Q: What surface does this 84-residue minibinder cover on its target, aspartate 1-decarboxylase from unclassified Actinomycetota?

The target sequence is: MFINVLKCKIHRATVTDAQIHYQGSITIDRELMDRAGLLPFEKVMVVSLDSGERLETYVIEGRRGSGEICLNGAAARKILKGDKVIIIAFVAIDAREYRTFKPVIVHLDPNNKIIEEDAGEPDDQC

The starting binder is: GELTPAEREDALYELSRRMFEVAMEVNGGEMNDDLARALYNRYKRLEAEEGQRLIEEFQAMSDEEQEEVIRAMIEEVLAELARQ

Predicted structure:
């Protein structure tokens, strides 16, 4: 039996641009994609913390280290530059793997740089 | 000369964006999960060591030649999907 679970989450990303005249997608800095385990062209859900708007779209790569989070196409009408968003991917796993499966959670600062946790005490435990 | 690893990564990034754009155009302005996965499989081959020289050759092409290569690549992807 397969179940859908959280694969990864990029938390509190700041939208750096919104381009209505490009094909429907979200551009994400490759460094952030690598840390989250997001693949080029993977489907994600994007939720605005500012407006509550949500949508599904496909990821395309942004320049590594740029901090780029850009909404393209019709998504740019719903989620605006400067919004804080959560970018979420789900995955189907065998239910027998659920006990050991761990999602990847990436927390960002206001400049879309990865916030690293202390090596000995992960915040997620508390 | 040869591209640095960072330059190859940037070239691959631009190629993947153009692949996505052309694929959506040919598919009526829409992306779907099967097409997205097929694009990823092609991207993965380009990212591998055997694809790196192709990326360097691609970067040396004119804009028109690059467009022809991308469209041919997308036609191959769509043909492969039709056989599944």
């Amino acid at each position: 039996m397969f179940i859908n679970v959280l694969k990864c989450k990029i938390h509190r990303a700041t939208v750096t641009d919104a381009q209505i005249h490009y094909q429907g997608s979200i551009t994400i800095d490759r460094e952030l994609m690598d840390r989250a385990g997001l693949l080029p062209f993977e489907k994600v859900m994007v939720v605005s913390l500012d407006s509550g708007e949500r949508l599904e779209t496909y990821v395309i790569e942004g320049r590594r280290g740029s901090g780029e989070i850009c909404l393209n196409g019709a998504a740019a009408r719903k989620i605006l530059k400067g919004d804080k968003v959560i970018i979420i991917a789900f995955v189907a796993i065998d239910a027998r793997e659920y006990r050991t499966f761990k999602p990847v959670i990436v927390h960002l600062d206001p400049n879309n740089k990865i916030i690293e946790e202390d090596a000995g005490e992960p915040d997620d435990q508390c | 000369g040869e591209l640095t690893p960072a330059e190859r990564e940037d070239a691959l990034y631009e190629l993947s964006r153009r692949m996505f754009e052309v694929a959506m155009e040919v598919n009526g302005g829409e992306m779907n999960d099967d097409l997205a996965r097929a694009l990823y499989n092609r991207y993965k081959r380009l990212e591998a060591e055997e694809g790196q020289r192709l990326i360097e050759e691609f970067q040396a092409m004119s804009d028109e030649e690059q467009e022809e290569v991308i469209r041919a690549m997308i036609e191959e992807v769509l043909a492969e999907l039709a056989r599944q």

A: It covers several strands, their neighboring loops and a bit of helix. The target's Phe41, Tyr58 and Ile60 offer a largely hydrophobic patch, bordered by the charged Arg30, Lys43, Glu61, Arg63 and Arg64. The binder meets it with two helices and the loop between them. All structures and binding outcomes here come from computer models, not measurements.

Q: With glutamate in place of Phe20, in the binder's first helix, does the candidate still hold onto the target as well as before?

A: No, it is predicted to hold on far less well. Phe20 rests against the target's Ser25, Phe41, Tyr58 and Ile60, whereas the glutamate version has no reliable bound arrangement. Trading a large ring for a charge probably costs packing and puts a water-loving group against a greasy surface. The starting design remains the current lead.

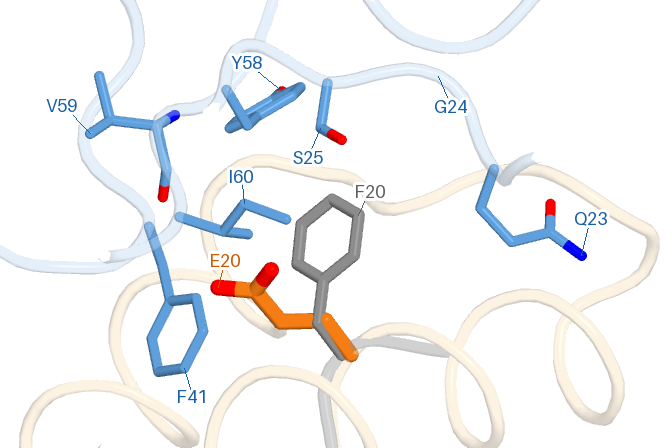
Glutamate in place of Phe20, overlaid on the earlier pose, with the old side chain gray, the new one orange, and target residues including Phe41, Tyr58 and Ile60 blue. Each close-up shows one of several predicted models, with close polar atoms joined by dashes; a bond that most other predictions lack is treated as absent in the text.

Q: Would lysine in place of Glu47, in the second helix, make the binder better?

A: Probably not; predicted binding looks about unchanged. Glu47 forms a salt bridge with the target's Arg30, while lysine finds no lasting partner. The bridge from binder Asp10 to target Arg63 also disappears. These charge pairs may contribute little, and the edit is not kept.

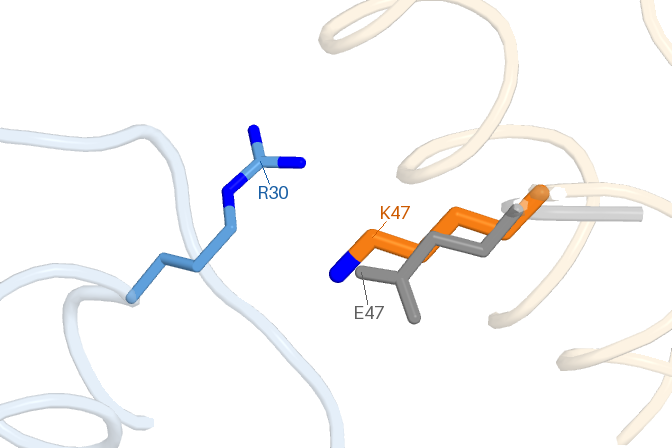
Lysine in place of Glu47, with the target's Arg30.

Q: What is the expected outcome of tyrosine in place of Met31, in the binder's loop, relative to the current lead?

A: Binding is likely impaired, so methionine stays. Both side chains lie against the target's Tyr58, and the contacts alone don't explain the difference.

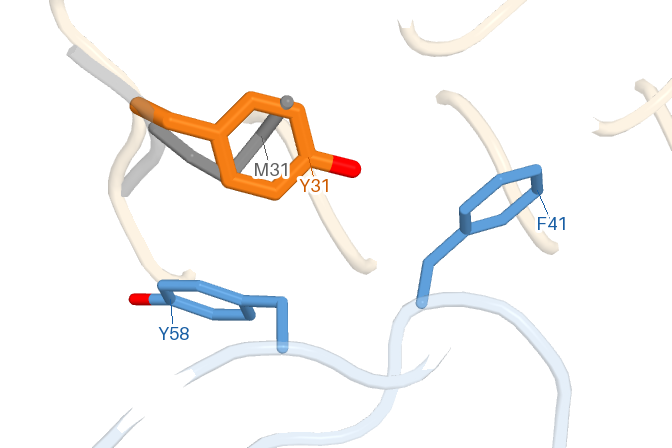
Tyrosine in place of Met31, with the target's Phe41 and Tyr58.

Q: What's leucine in place of Arg17, in the first helix, likely to do to binding?

A: The prediction is that it diminishes it. Leucine preserves arginine's packing against the target's Ile60 but loses its hydrogen bond to Thr27, and binder Ser16 stops bonding to target Glu61. A purely hydrophobic side chain seems to supply only part of what this position can use. The edit is dropped.

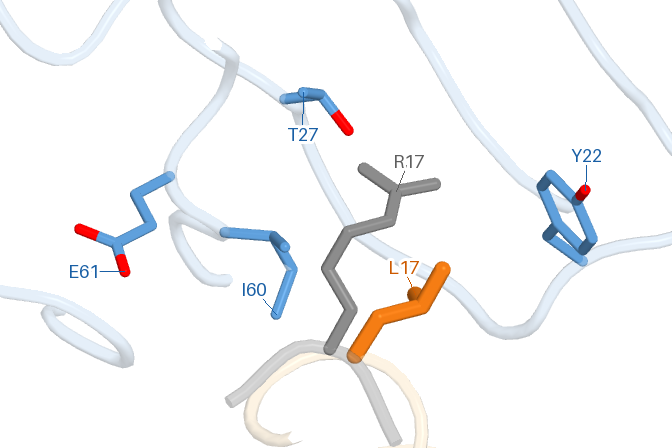
Leucine in place of Arg17, with the target's Tyr22, Thr27, Ile60 and Glu61.

Q: Take arginine in place of Tyr13, in the first helix, and glycine in place of Ala36, in the second. Does this candidate hold on as well as before?

A: Yes, and the models have it holding on better. Arg13 keeps tyrosine's contacts with the target's Glu61 and Gly62 and extends to Arg63, despite their shared positive charge. Gly36 gives up alanine's contact with target Tyr58 and only grazes Phe41.

Elsewhere, binder Phe20 reaches target Gly24, while target Glu61 loses its hydrogen bond from binder Ser16 and its packing with binder Tyr43, and comes near the like-charged binder Glu9. Neither edit can be credited alone, and both enter the current lead.

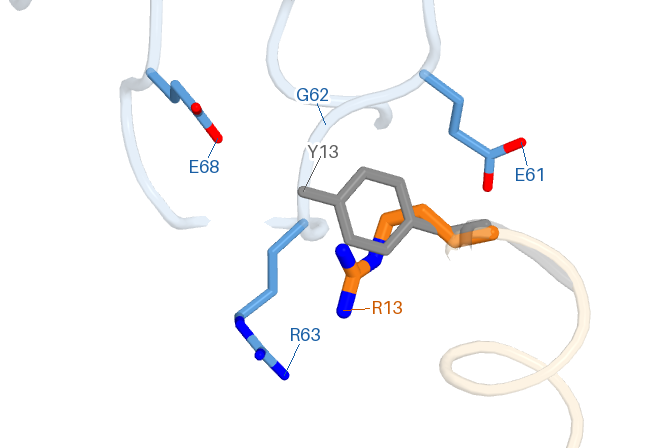
Arginine in place of Tyr13, with the target's Glu61, Gly62, Arg63 and Glu68.

Q: Would leucine in place of Phe20, with threonine in place of the second helix's Leu39, make the binder better?

A: Probably not; it looks far worse, with no dependable predicted pose. In the current lead both residues touch the target's Phe41, and Phe20 also spans Gly24, Ser25, Tyr58 and Ile60. Shrinking both and making one polar plausibly hollows out the hydrophobic center, though their effects can't be separated. Neither is kept.

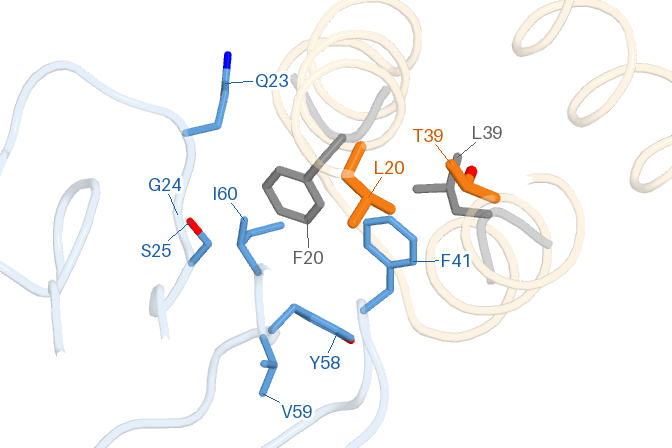
Leucine in place of Phe20 and threonine in place of Leu39, overlaid on the earlier pose, with target residues including Phe41, Tyr58 and Ile60.

Q: How is histidine in place of Arg17 expected to compare with the current lead?

A: Binding is likely improved. In this lead, Arg17 only leans on the target's Ile60. Histidine retains that contact, hydrogen-bonds to the backbone of target Glu61, and bonds through its own backbone to target Tyr22. Binder Phe20 also picks up target Gln23. A compact polar ring may suit this spot because it can both pack and hydrogen-bond, unlike leucine's side chain. His17 joins the current lead.

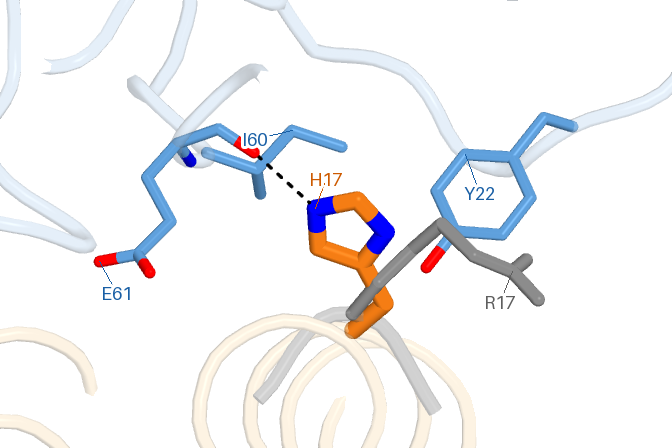
Histidine in place of Arg17, with the target's Tyr22, Ile60 and Glu61.

Q: What's glutamine in place of Arg13 likely to do?

A: It is expected to weaken binding. Glutamine stays against the target's Glu61 and Gly62, and exchanges packing on Arg63 for a hydrogen bond to that residue's backbone. Binder Tyr43 loses contact with target Phe41. Removing the close like charges evidently isn't enough; arginine's reach, or its charge near Glu61, may be worth more. Arg13 stays.

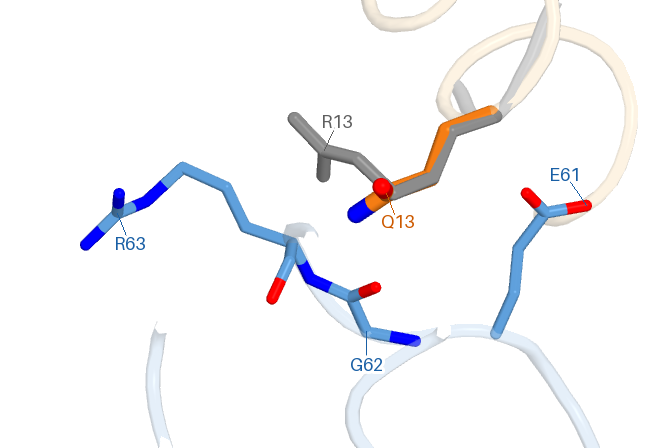
Glutamine in place of Arg13, with the target's Glu61, Gly62 and Arg63.

Q: And with tryptophan in place of Arg13, does the binder hold on as well?

A: No, its predicted hold is much weaker. Tryptophan touches the same target residues, Glu61, Gly62 and Arg63, and adds a hydrogen bond to the Glu61 backbone, while binder Glu21 gains one to target Tyr22. However, binder Phe20 comes away from target Tyr58, and binder Tyr43 from target Phe41. The bulky ring may unsettle the central packing, and the current lead stands.

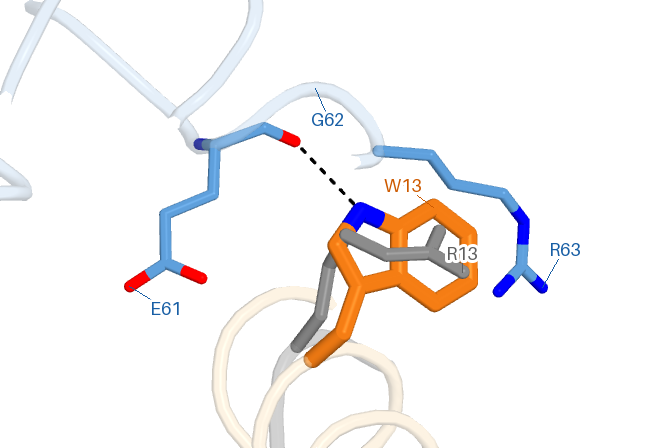
Tryptophan in place of Arg13, with the target's Glu61, Gly62 and Arg63.

Q: Would phenylalanine in place of Met31 improve the binder?

A: Probably not; computed binding looks much the same. The ring keeps methionine's contact with the target's Tyr58 and adds Phe41, and binder Glu9 settles against target Arg64. Since a ring is tolerated, tyrosine's earlier trouble may lie in its hydroxyl, although that edit was made on a different lead. Met31 remains.

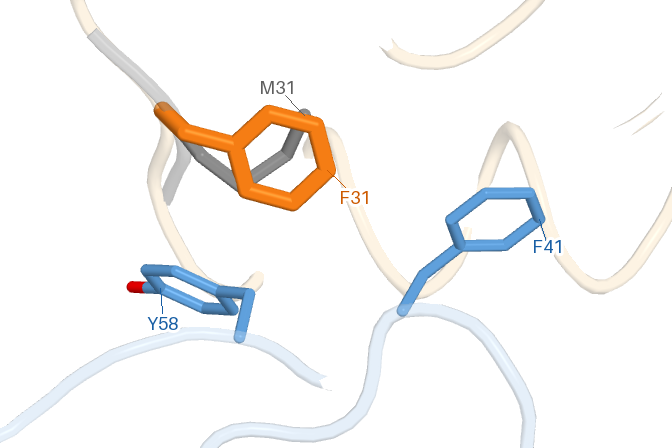
Phenylalanine in place of Met31, with the target's Phe41 and Tyr58.

Q: What outcome is expected from histidine in place of Asn32 and glutamate in place of Asp33, where the loop enters the second helix?

A: Binding is likely impaired relative to the current lead. Asn32 only brushes the target's Tyr58, but Asp33 hydrogen-bonds to it and forms a salt bridge with target Lys43. Neither replacement keeps a stable contact, although binder Met24 and the Met31 backbone gain contacts with Tyr58. Glutamate preserves the charge, so its extra length may be at fault, but histidine could also contribute. Both are dropped.

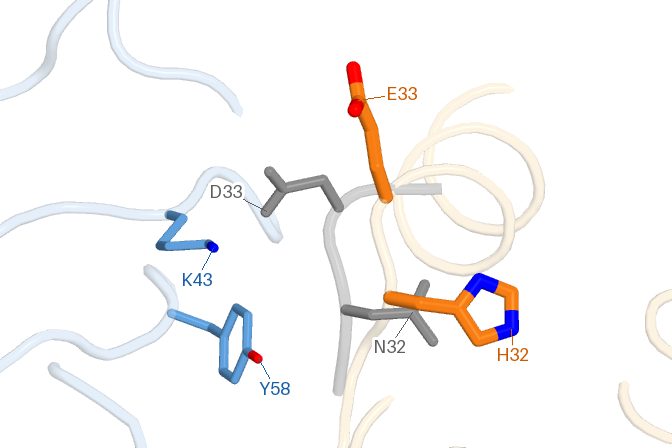
Histidine in place of Asn32 and glutamate in place of Asp33, with the target's Lys43 and Tyr58.

Q: What are isoleucine in place of Ser16, in the first helix, and valine in place of Gly36 likely to do together?

A: They are predicted to diminish binding sharply. The small originals hardly reach the target's Phe41, and both replacements press against it. Binder Glu21 gains a bond to the backbone of target Gln23, and binder Met24 and Met31 gain contacts with target Tyr58.

Yet binder His17 loses its bond to the target's Glu61 backbone, and binder Asp33 loses its links to Lys43 and Tyr58. Added bulk at one or both sites may push these polar partners out of register. Neither edit is kept.

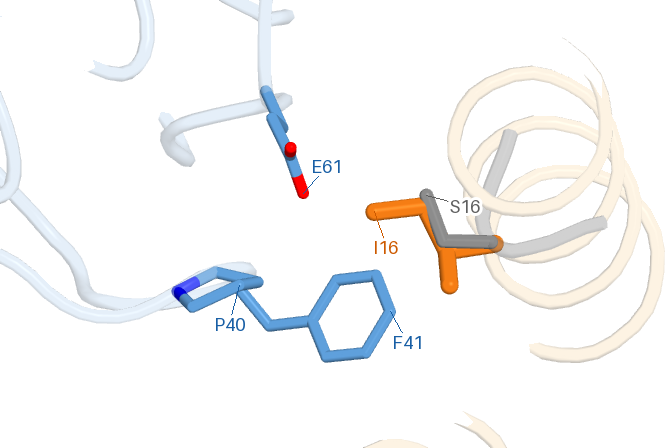
Isoleucine in place of Ser16, with the target's Pro40, Phe41 and Glu61.

Q: Does a candidate with arginine in place of Tyr43, in the second helix, still hold on as well?

A: No, its modelled grip is far poorer. Tyrosine lays its ring against the target's Pro40 and Phe41 and hydrogen-bonds to Arg30 and Glu61. Arginine makes a salt bridge to Glu61, and binder Ser16 regains its bond there, but the ring packing is gone and a positive charge now sits beside Arg30. That trade probably explains the drop. Tyr43 stays.

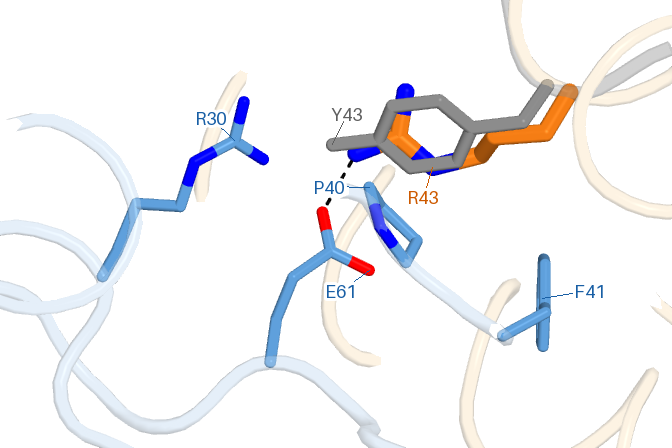
Arginine in place of Tyr43, with the target's Arg30, Pro40, Phe41 and Glu61.

Q: Would lysine in place of Tyr43, plus aspartate in place of Glu47, make a better binder?

A: Probably not; the prediction looks worse. Lysine touches the target's Pro40 and pairs with Glu61, but misses Phe41 and brings its charge close to Arg30. The shorter Asp47 loses the salt bridge to that arginine. This fits a preference for tyrosine at binder position 43, without isolating it. The current lead is unchanged.

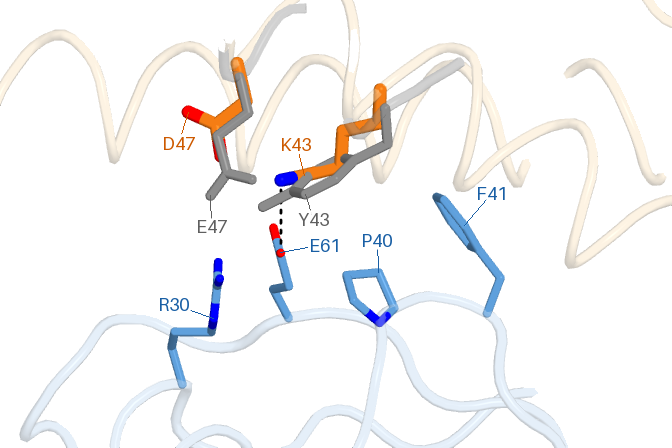
Lysine in place of Tyr43 and aspartate in place of Glu47, with the target's Arg30, Pro40, Phe41 and Glu61.

Q: What is the expected outcome of proline in place of Asp33?

A: Binding is likely to be severely impaired. Aspartate's salt bridge to the target's Lys43 and hydrogen bond to Tyr58 vanish, and proline makes no persistent contact. Binder Tyr43 also leaves target Phe41. New contacts from binder Met24 to Tyr58, and from Met31 to Phe41 and Tyr58, apparently cannot replace that short acidic anchor. Asp33 is retained.

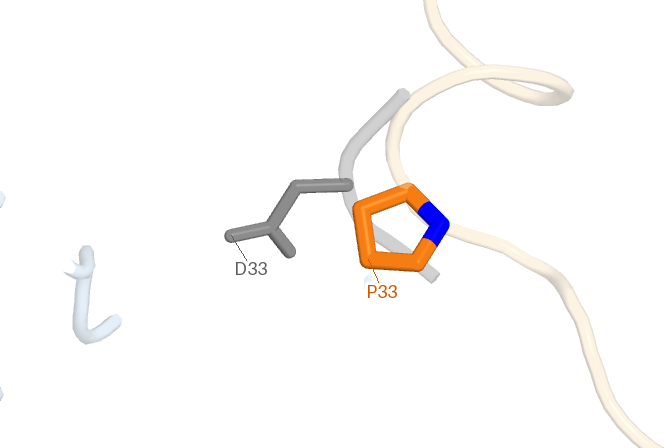
Proline in place of Asp33, with the old binder overlaid on the new pose and no target residue near enough to draw.

Q: What's aspartate in place of Glu21, in the first helix, likely to do to binding?

A: Next to nothing, by the predictions. Glutamate lies against the target's loop residues Tyr22 and Gln23, while aspartate reaches only Gln23. The extra packing seems dispensable, but the current lead keeps Glu21.

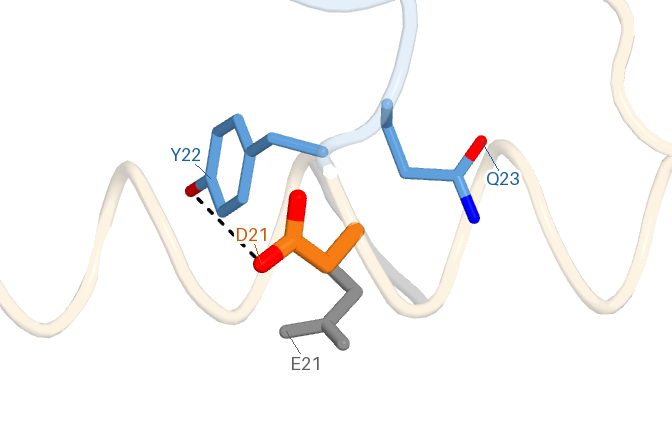
Aspartate in place of Glu21, with the target's Tyr22 and Gln23.

Q: With valine in place of Leu39 and phenylalanine in place of Tyr40, both in the binder's second helix, does it hold on as well?

A: No, it is predicted to hold on far less well, and its placement becomes uncertain. In the current lead, binder Leu39 meets target Phe41, and binder Tyr40 covers the target's own Leu39 and Pro40. Valine is shorter and less suited to helices, and phenylalanine lacks a hydroxyl. Both candidates that shorten binder Leu39 fare badly, hinting that its reach matters, but each carries another edit. This pair is dropped.

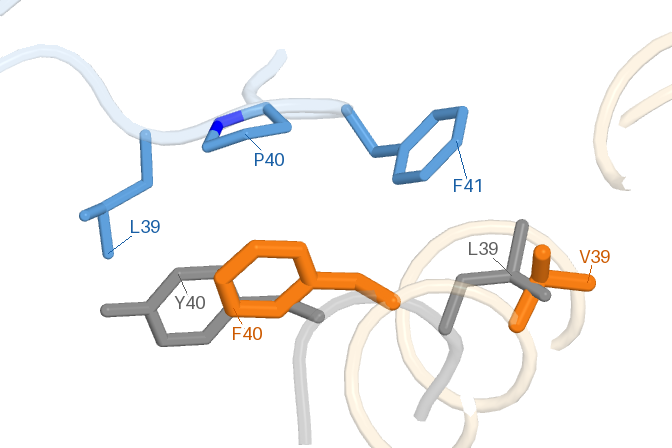
Valine in place of Leu39 and phenylalanine in place of Tyr40, with the target's Leu39, Pro40 and Phe41.

Q: Would tyrosine in place of Leu46, in the second helix, make the binder better?

A: Probably, yes; predicted binding improves, and the edit joins the current lead. Neither residue touches the target consistently, so direct contact doesn't explain it. Binder Glu21 gains a hydrogen bond to target Tyr22, and binder Asp33 adds packing against target Lys43 and a bond from its backbone to Tyr58. Meanwhile binder Phe20 loses target Tyr58, and binder Tyr43 loses its bond to target Arg30. The larger ring may subtly change how the helices sit.

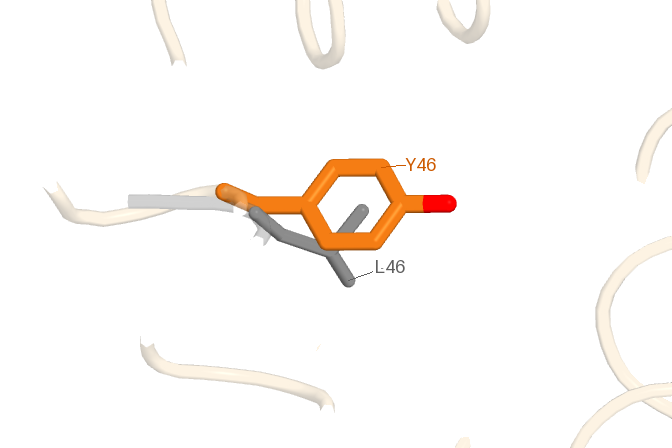
Tyrosine in place of Leu46, with no target residue near enough to draw.

Q: Which design is best overall?

A: The one with arginine in place of Tyr13, histidine in place of Arg17, glycine in place of Ala36 and tyrosine in place of Leu46. It is predicted to bind far better than the start, with a confidently modelled interface.

Its sequence is: GELTPAEREDALRELSHRMFEVAMEVNGGEMNDDLGRALYNRYKRYEAEEGQRLIEEFQAMSDEEQEEVIRAMIEEVLAELARQ

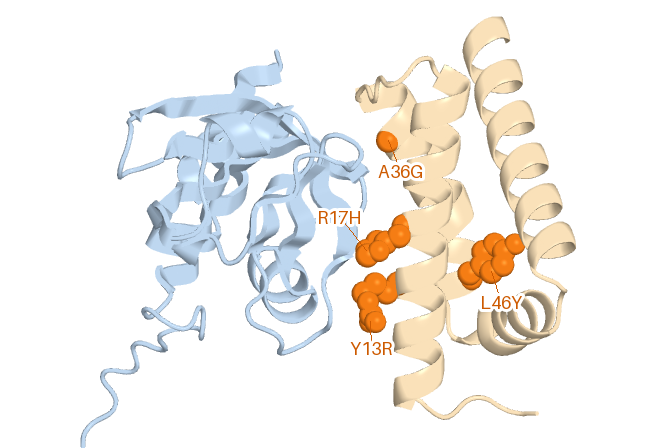
The whole final complex, with the target pale blue, the binder pale orange, and side chains that differ from the start as orange spheres.

Q: So what does this target want from a binder?

A: The predictions favor a hydrophobic center, with the binder's Phe20 over target Phe41 and Ile60, and its Tyr43 combining ring packing with a hydrogen bond to target Glu61. Binder Leu39 and Tyr40 appear to support this, though they change only in paired edits. Around that center, the models prefer a short acid at binder position 33 for target Lys43 and Tyr58, histidine at 17 for packing and hydrogen bonding, and arginine at 13 along target Glu61 to Arg63. Tyrosine at 46 seems to help indirectly, while positions 21 and 47 tolerate the single edits tried, and 31 accepts methionine or phenylalanine.

The predictions disfavor charged replacements for the binder's rings at 20 and 43, tryptophan or glutamine at 13, leucine at 17, tyrosine at 31, proline at 33, and enlarging 16 and 36 together. An added contact tends not to pay when it comes at the expense of the central packing or the Asp33 anchor.